# Fitting an antibody Fv to a charged helical surface

The site on this target, a secreted protein or one domain of it, mixes acidic and basic side chains with nonpolar ones along its helices. A binder has to cover greasy surface while compensating the polar groups it takes out of water, so each position poses a choice between packing, hydrogen bonding and charge pairing.

Target sequence: MQTASALARPAHAQRTVDLEAEMAYWRQAHANGRLGRHGFSDYASLLKMGYDVYLAYPRATEAQLYRVLQESYHHLAPSLAVPWDEARWLVRHAWHHLQQSGRSH

Starting Fv: VH: EVQLVQSGAEVKKPGESLKISCKGSGYSFILYYVGWVRQMPGKGLEWMGIIDPEFSKIRYSPSFQGQVTISADKSITTAYLQWSSLKASDTAMYYCARVNNRLRFDYWGQGTLVTVSS VL: DIVMTQTPLSSPVTLGQPASISCRSSQSLLLYPGINFLSWLQQRPGQPPRLLIYDASTRASGVPDRFSGSGAGTDFTLKISRVEAEDVGVYYCMQNGKLPITFGGGTKVEIK

Here is the predicted structure of the unmutated complex.
Amino acid sequence: MQTASALARPAHAQRTVDLEAEMAYWRQAHANGRLGRHGFSDYASLLKMGYDVYLAYPRATEAQLYRVLQESYHHLAPSLAVPWDEARWLVRHAWHHLQQSGRSH
Amino acid sequence: EVQLVQSGAEVKKPGESLKISCKGSGYSFILYYVGWVRQMPGKGLEWMGIIDPEFSKIRYSPSFQGQVTISADKSITTAYLQWSSLKASDTAMYYCARVNNRLRFDYWGQGTLVTVSS
Amino acid sequence: DIVMTQTPLSSPVTLGQPASISCRSSQSLLLYPGINFLSWLQQRPGQPPRLLIYDASTRASGVPDRFSGSGAGTDFTLKISRVEAEDVGVYYCMQNGKLPITFGGGTKVEIK
Repeated sequence: MQTASALARPAHAQRTVDLEAEMAYWRQAHANGRLGRHGFSDYASLLKMGYDVYLAYPRATEAQLYRVLQESYHHLAPSLAVPWDEARWLVRHAWHHLQQSGRSH
Repeated sequence: EVQLVQSGAEVKKPGESLKISCKGSGYSFILYYVGWVRQMPGKGLEWMGIIDPEFSKIRYSPSFQGQVTISADKSITTAYLQWSSLKASDTAMYYCARVNNRLRFDYWGQGTLVTVSS
Repeated sequence: DIVMTQTPLSSPVTLGQPASISCRSSQSLLLYPGINFLSWLQQRPGQPPRLLIYDASTRASGVPDRFSGSGAGTDFTLKISRVEAEDVGVYYCMQNGKLPITFGGGTKVEIK
């Protein structure tokens, strides 16, 4: 069942998520040593999965998104090198960064 | 618009090699998996595998592991499905699809018919 | 592997009448209430599959509202409220909650 979303308001519905810009931001953050010790390919896989979860369920609460993320992480195993606690931290920061970036035109 | 355009139909003999292609356009190719699906004549759909084309990371269906090779060239936004030695039982329609990172198959190629006969 | 079972195998219908297709999964596809990892595909004769419904009940872009999906957990239904000639084809359910991806055996909808 699909519920109506405040995200369907004209201003929000007119925003596009620039995932290429988001990934560029995190690549730079990695190059600057702001992520953990793993290669960027491991973090990129988690970030892309996290953004897809976020975009797939625009009306979900953060708690619901977290549960979908956790299930996806364990069943899809997008990175074997990055433990769940680190993956969870990274993706939540990505969601917050996306929310702030989504205010630009 | 999002498009996946596959290479043309193939008629081959058993033992020959084959590489078919799937070119994606109208979207950021490296943000999505490409999936491959087989449909044998008159039969249903079978998932063969997915590839993350950014890093060439592949997940095969257990039924197809070791039977085919999936690959991609992100510089030309193209994924490939390849056999080193075709069998008559490889006769089928092969589809590629765009797959998001939550395994939604949202756009499909037109299919490549592969016919393998002696 | 999650086994997907569709019934009926064939659904001959009169134009303008409803059709209903059932799909059952061997494991629950529900992560949260209302979030089920179940898709419906339409394959018209001679054409590739097309995504109709995802998350059990959400219509994909461009899909007419005569198509509706319902169900949760292990039991899912696709309904066509008024079958049109262009709806002839094979319909597949597909689960996308766990690898390997698995499909139902298909249900052929045809005009009688």

All structures and binding effects here are model predictions, not experimental findings. Binder residues are marked HC (heavy chain) or LC (light chain), and numbering is sequential along each chain. Each trial modifies the reference, meaning the best design so far, and is compared with it.

## The heavy- and light-chain sides of the site

Trial 1 makes the substitution LC D55I in CDR2, where the aspartate only grazes target Tyr57. The result is probably a worse binder, by prediction. No reliable pose emerges, so contacts cannot explain the loss.

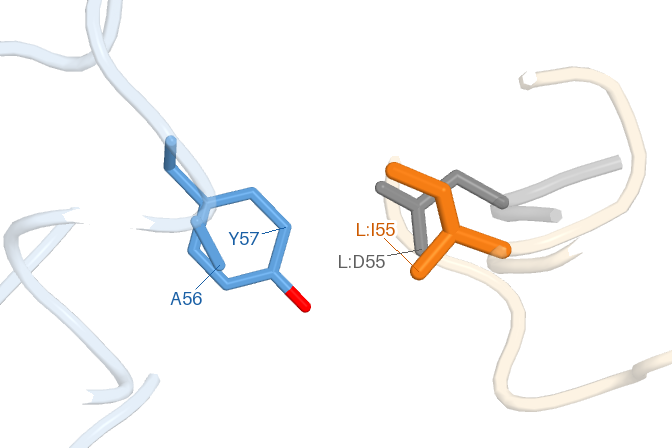
LC D55I beside target Ala56 and Tyr57, with the old side chain gray, the new one orange and target residues blue. Dashes in these pictures mark polar contacts in a single prediction; the text counts only contacts that most of the models share.

Trial 2 combines HC L31N and HC R59M. The CDR1 leucine rests against target Leu19 and Lys48, and the CDR2 arginine hydrogen-bonds to the backbone of target Leu76. This variant is predicted to be a weaker binder than the reference. Its placement is uncertain; asparagine offers less nonpolar surface and methionine cannot donate that hydrogen bond, so either could be responsible.

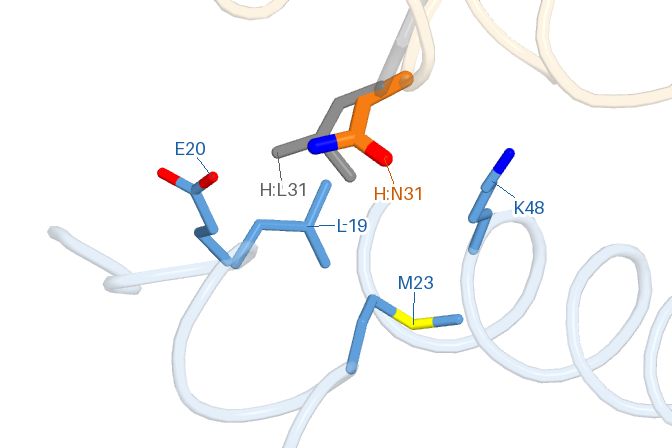
HC L31N with target Leu19, Glu20, Met23 and Lys48.

Trial 3 introduces LC G97L in CDR3, where glycine scarcely reaches target His75. The substitution is predicted to strengthen binding. The leucine lies against target Glu71, suggesting that it fills space glycine leaves empty. Elsewhere, HC Arg102 gains a salt bridge to target Asp52 while HC Asn101 loses its hydrogen bonds to that residue, so the effect may not be purely local. This variant becomes the reference.

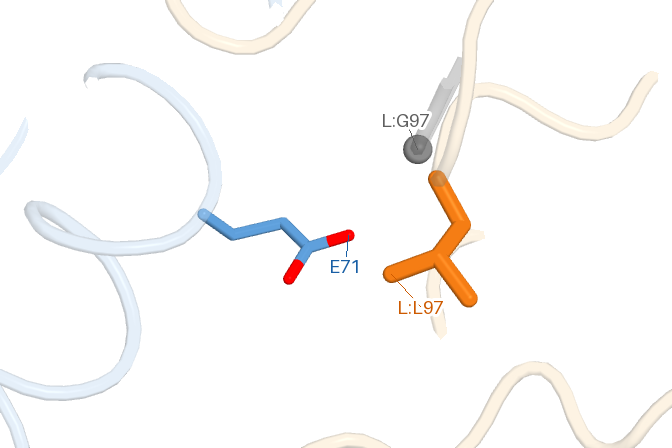
LC G97L with target Glu71.

## The CDR1 loops

Trial 4 pairs HC Y33F with LC L31W. In the reference, the tyrosine contacts target Leu76, and the leucine meets target Arg67 and Val68. The variant is expected to bind the target far worse, and it cannot be placed with confidence. Either the missing hydroxyl or the bulky indole might be the cause.

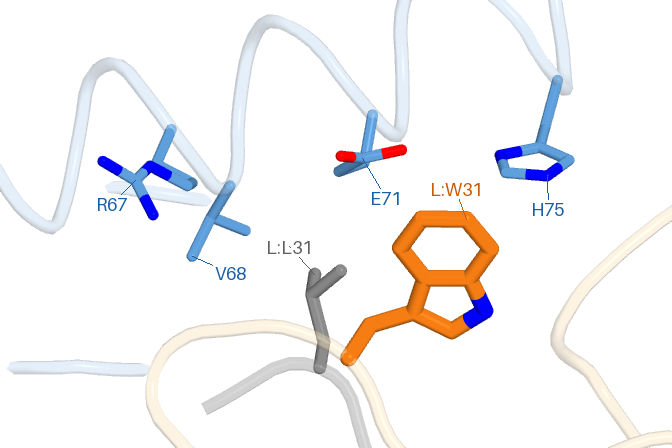
LC L31W with target Arg67, Val68, Glu71 and His75.

Trial 5 makes HC S28M, replacing a serine that sits against target Glu20 and hydrogen-bonds to it. The prediction points to a far worse binder. There is no dependable structure to inspect, but methionine is longer and has no hydroxyl to offer the carboxylate, which plausibly makes it a poor partner.

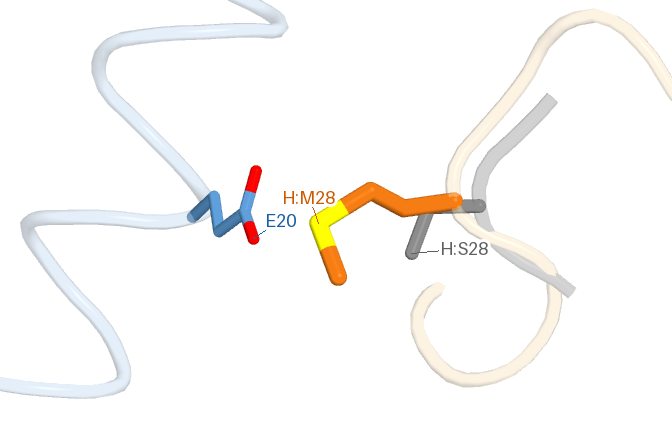
HC S28M with target Glu20.

Trial 6 combines HC S28E and HC L31V, changing both the serine bonded to target Glu20 and the leucine on target Leu19 and Lys48. This variant is computed to be a much weaker binder than the reference, with no trustworthy pose. Glutamate may repel target Glu20, and valine may be too short to pack well, but the two effects are not separated.

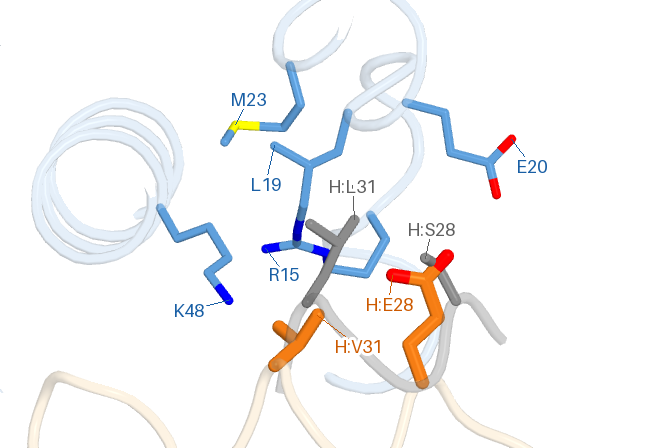
HC L31V and HC S28E with target Arg15, Leu19, Glu20, Met23 and Lys48.

## HC CDR3 and the loops around it

Trial 7 introduces HC R102L in CDR3. The arginine forms a salt bridge with target Asp52 and lies across target Val53, Tyr57 and Val68. In the computational screen, the substitution is predicted to strengthen binding greatly. Leucine settles against target Tyr57, and neighboring HC Asn101 recovers its backbone and side-chain hydrogen bonds to target Asp52. This largely nonpolar patch probably suits leucine better than a charged group, whose salt bridge may not repay the cost of shedding water. The new reference carries both LC G97L and HC R102L.

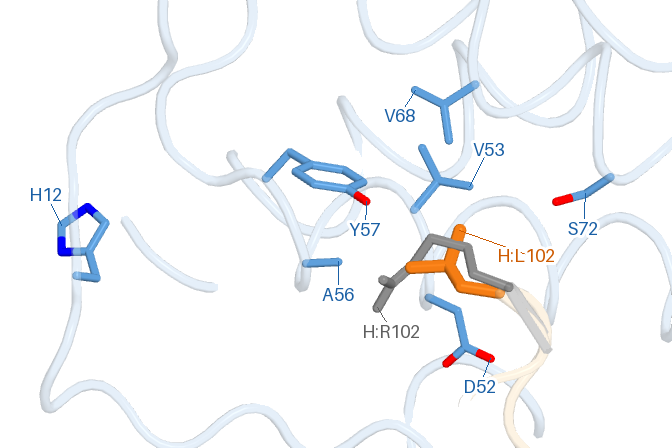
HC R102L with target residues including Asp52, Val53, Ala56, Tyr57 and Val68.

Trial 8 pairs HC L31I with LC K98L. The HC leucine touches target Leu19 and Lys48, while the lysine in LC CDR3 leans on target His75. The variant is predicted to bind far worse. Isoleucine keeps only the contact with target Leu19, and the new LC leucine finds no lasting partner. Both positions lose packing, so either may contribute.

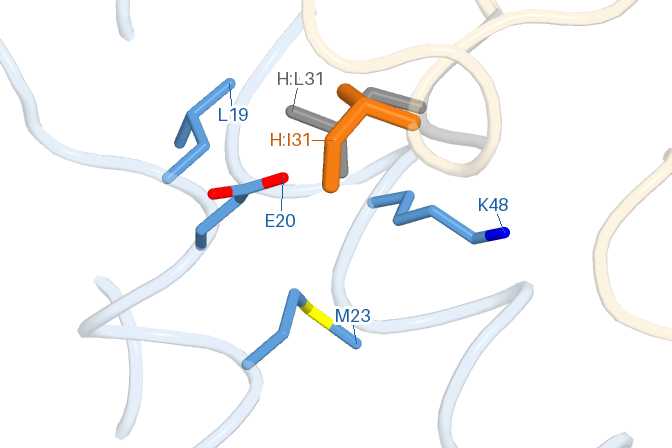
HC L31I with target Leu19, Glu20, Met23 and Lys48.

Trial 9 makes LC L30Q at a CDR1 position with no consistent target contact. It is probably a neutral change, as modelled. Glutamine does not engage the target either, which likely explains the tolerance. The reference stays as it is.

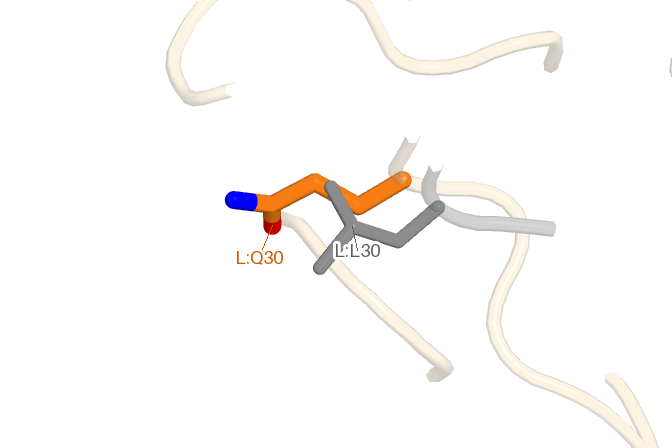
LC L30Q, with no target residue near enough to be drawn.

Trial 10 introduces HC N100Y in CDR3, where asparagine just brushes target Asp52. This variant is predicted to be a far weaker binder than the reference. Tyrosine packs against target Asp52 and Ala56 and hydrogen-bonds to the backbone of the former. However, HC Asn101 loses its contact with target Met49 and its backbone hydrogen bond to target Asp52. The large ring seems to make its contacts at its neighbor's expense.

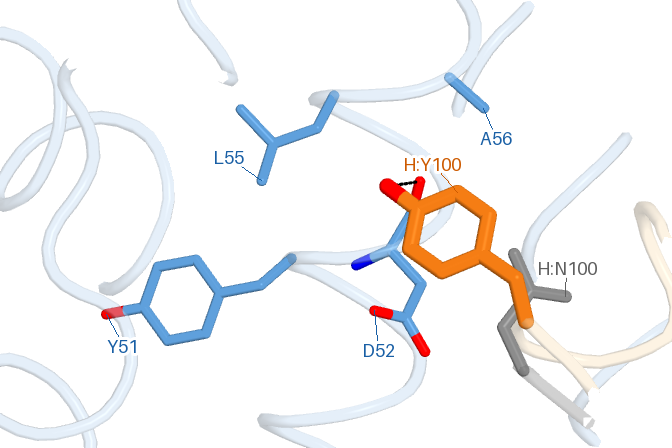
HC N100Y with target Tyr51, Asp52, Leu55 and Ala56.

## Around target Lys48, Tyr57 and His75

Trial 11 combines HC E54W and LC L97R. The CDR2 glutamate forms salt bridges with target Arg27 and Lys48, and the leucine contacts target Glu71. Together the substitutions are predicted to weaken binding sharply. Tryptophan reaches target Met23, Phe40 and Ala44, while arginine pairs with target Glu71 and makes a backbone hydrogen bond to target His75. Yet the glutamate's bridges are gone, and target Lys48 also loses its bonds to HC Asp52 and the HC Ile30 backbone. Dismantling this network is a likely cost, although neither substitution is tested alone.

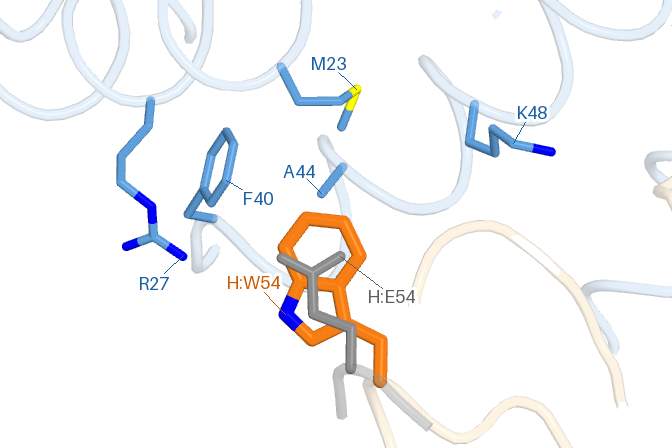
HC E54W with target Met23, Arg27, Phe40, Ala44 and Lys48.

Trial 12 pairs LC L30Q with LC F37K, both in CDR1. The leucine has no stable target partner, and the phenylalanine skims target Tyr57 and Val68. The variant is expected to bind the target better. Since LC L30Q alone appears neutral on the same reference, LC F37K probably accounts for the gain. Lysine makes only glancing contact with target Tyr57, so its own contacts do not explain the result. Small shifts elsewhere may matter, such as HC Asn101 regaining contact with target Lys48. Both substitutions pass into the reference.

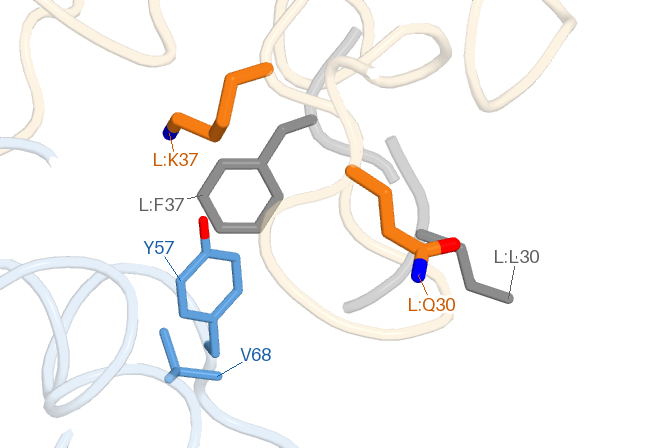
LC F37K and LC L30Q with target Tyr57 and Val68.

Trial 13 makes HC L31D, replacing a leucine that now rests on target Leu19 alone. The computed result is a far worse binder. Aspartate keeps that contact and adds a salt bridge to target Lys48, but the pose shifts: HC Asp52 loses its own bridge to that lysine, and HC Ser28 lets go of target Glu20. An extra acid may compete for a charge that is already well paired.

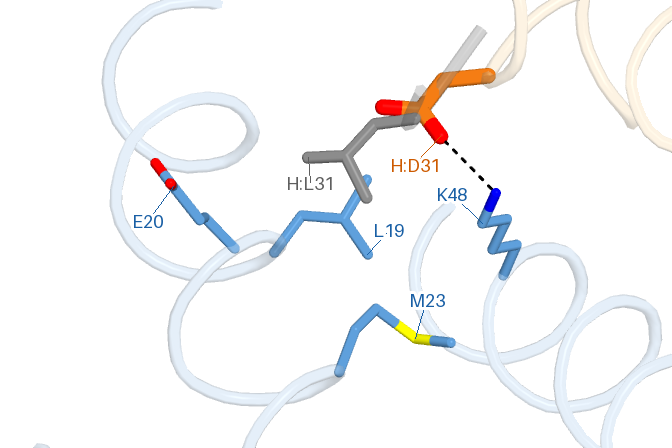
HC L31D with target Leu19, Glu20, Met23 and Lys48.

Trial 14 introduces HC N101G in CDR3. The asparagine fits against target Lys48, Met49 and Asp52, bonding to the last through both backbone and side chain. This variant is modelled as a much weaker binder than the reference. Glycine retains only the backbone bond. Lost packing and hydrogen bonding are the likely reasons, perhaps along with a more flexible loop.

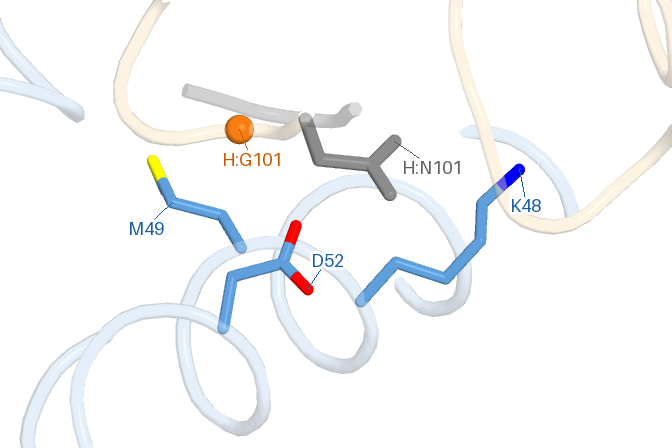
HC N101G with target Lys48, Met49 and Asp52.

Trial 15 combines LC D55L and LC L97Y. In this reference, the aspartate hydrogen-bonds to target Tyr57 and the leucine contacts target His75. The pair is predicted to weaken binding. The new leucine touches target Tyr57 without a hydrogen bond, while the new tyrosine both packs against and bonds to target His75. Losing the aspartate would fit the result of trial 1, but a cost from the tyrosine cannot be excluded.

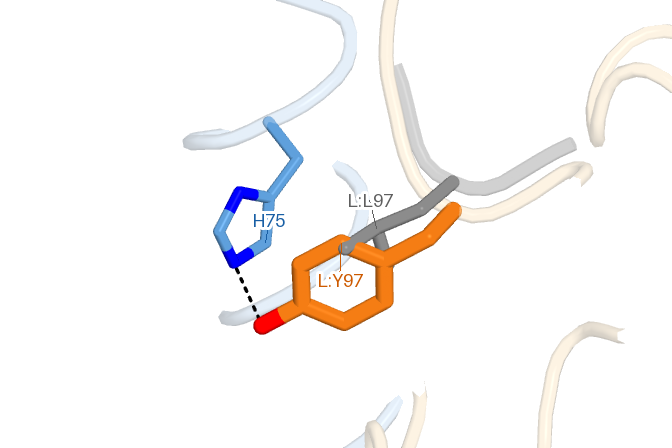
LC L97Y with target His75.

## The interface as a whole

The best design overall is the trial 12 variant, which carries HC R102L with LC L30Q, F37K and G97L. It is predicted to bind far better than the starting Fv, and its interface is modelled with confidence.

Final Fv: VH: EVQLVQSGAEVKKPGESLKISCKGSGYSFILYYVGWVRQMPGKGLEWMGIIDPEFSKIRYSPSFQGQVTISADKSITTAYLQWSSLKASDTAMYYCARVNNLLRFDYWGQGTLVTVSS VL: DIVMTQTPLSSPVTLGQPASISCRSSQSLQLYPGINKLSWLQQRPGQPPRLLIYDASTRASGVPDRFSGSGAGTDFTLKISRVEAEDVGVYYCMQNLKLPITFGGGTKVEIK

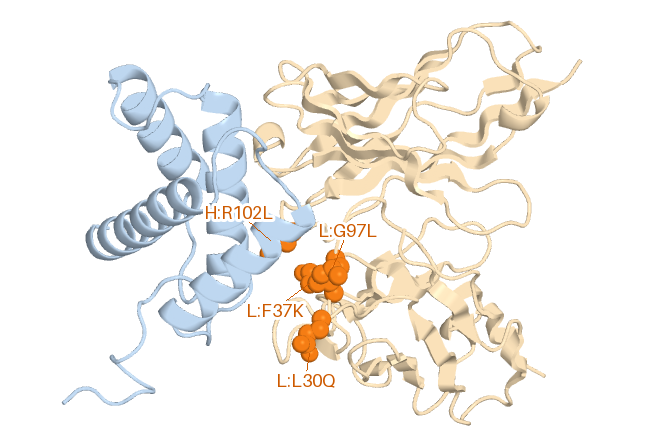
The final complex, with the target pale blue, the binder pale orange and side chains that differ from the start as orange spheres.

The predictions favor a binder that satisfies the target's charges with well-placed polar groups. HC Asp52, HC Glu54 and the HC Ile30 backbone surround target Lys48, with HC Glu54 also reaching target Arg27. Target Glu20 appears to want a small hydrogen-bond donor, HC Ser28, and target Asp52 is held by HC Asn101. LC Asp55 supplies a polar partner for target Tyr57.

Among these polar contacts, the predictions favor leucine: at HC 102 near target Val53, at LC 97 near target Glu71 and His75, and at HC 31 against target Leu19. Lysine appears preferable to phenylalanine at LC 37, for unclear reasons, while LC 30 accepts leucine or glutamine.

They argue against long side chains at HC 28, an acid at HC 31, a bulky ring at HC 100, glycine at HC 101 and aliphatic residues at LC 55. On this surface, a new contact is a poor guide to predicted affinity unless it is weighed against the hydrogen bonds and salt bridges it displaces.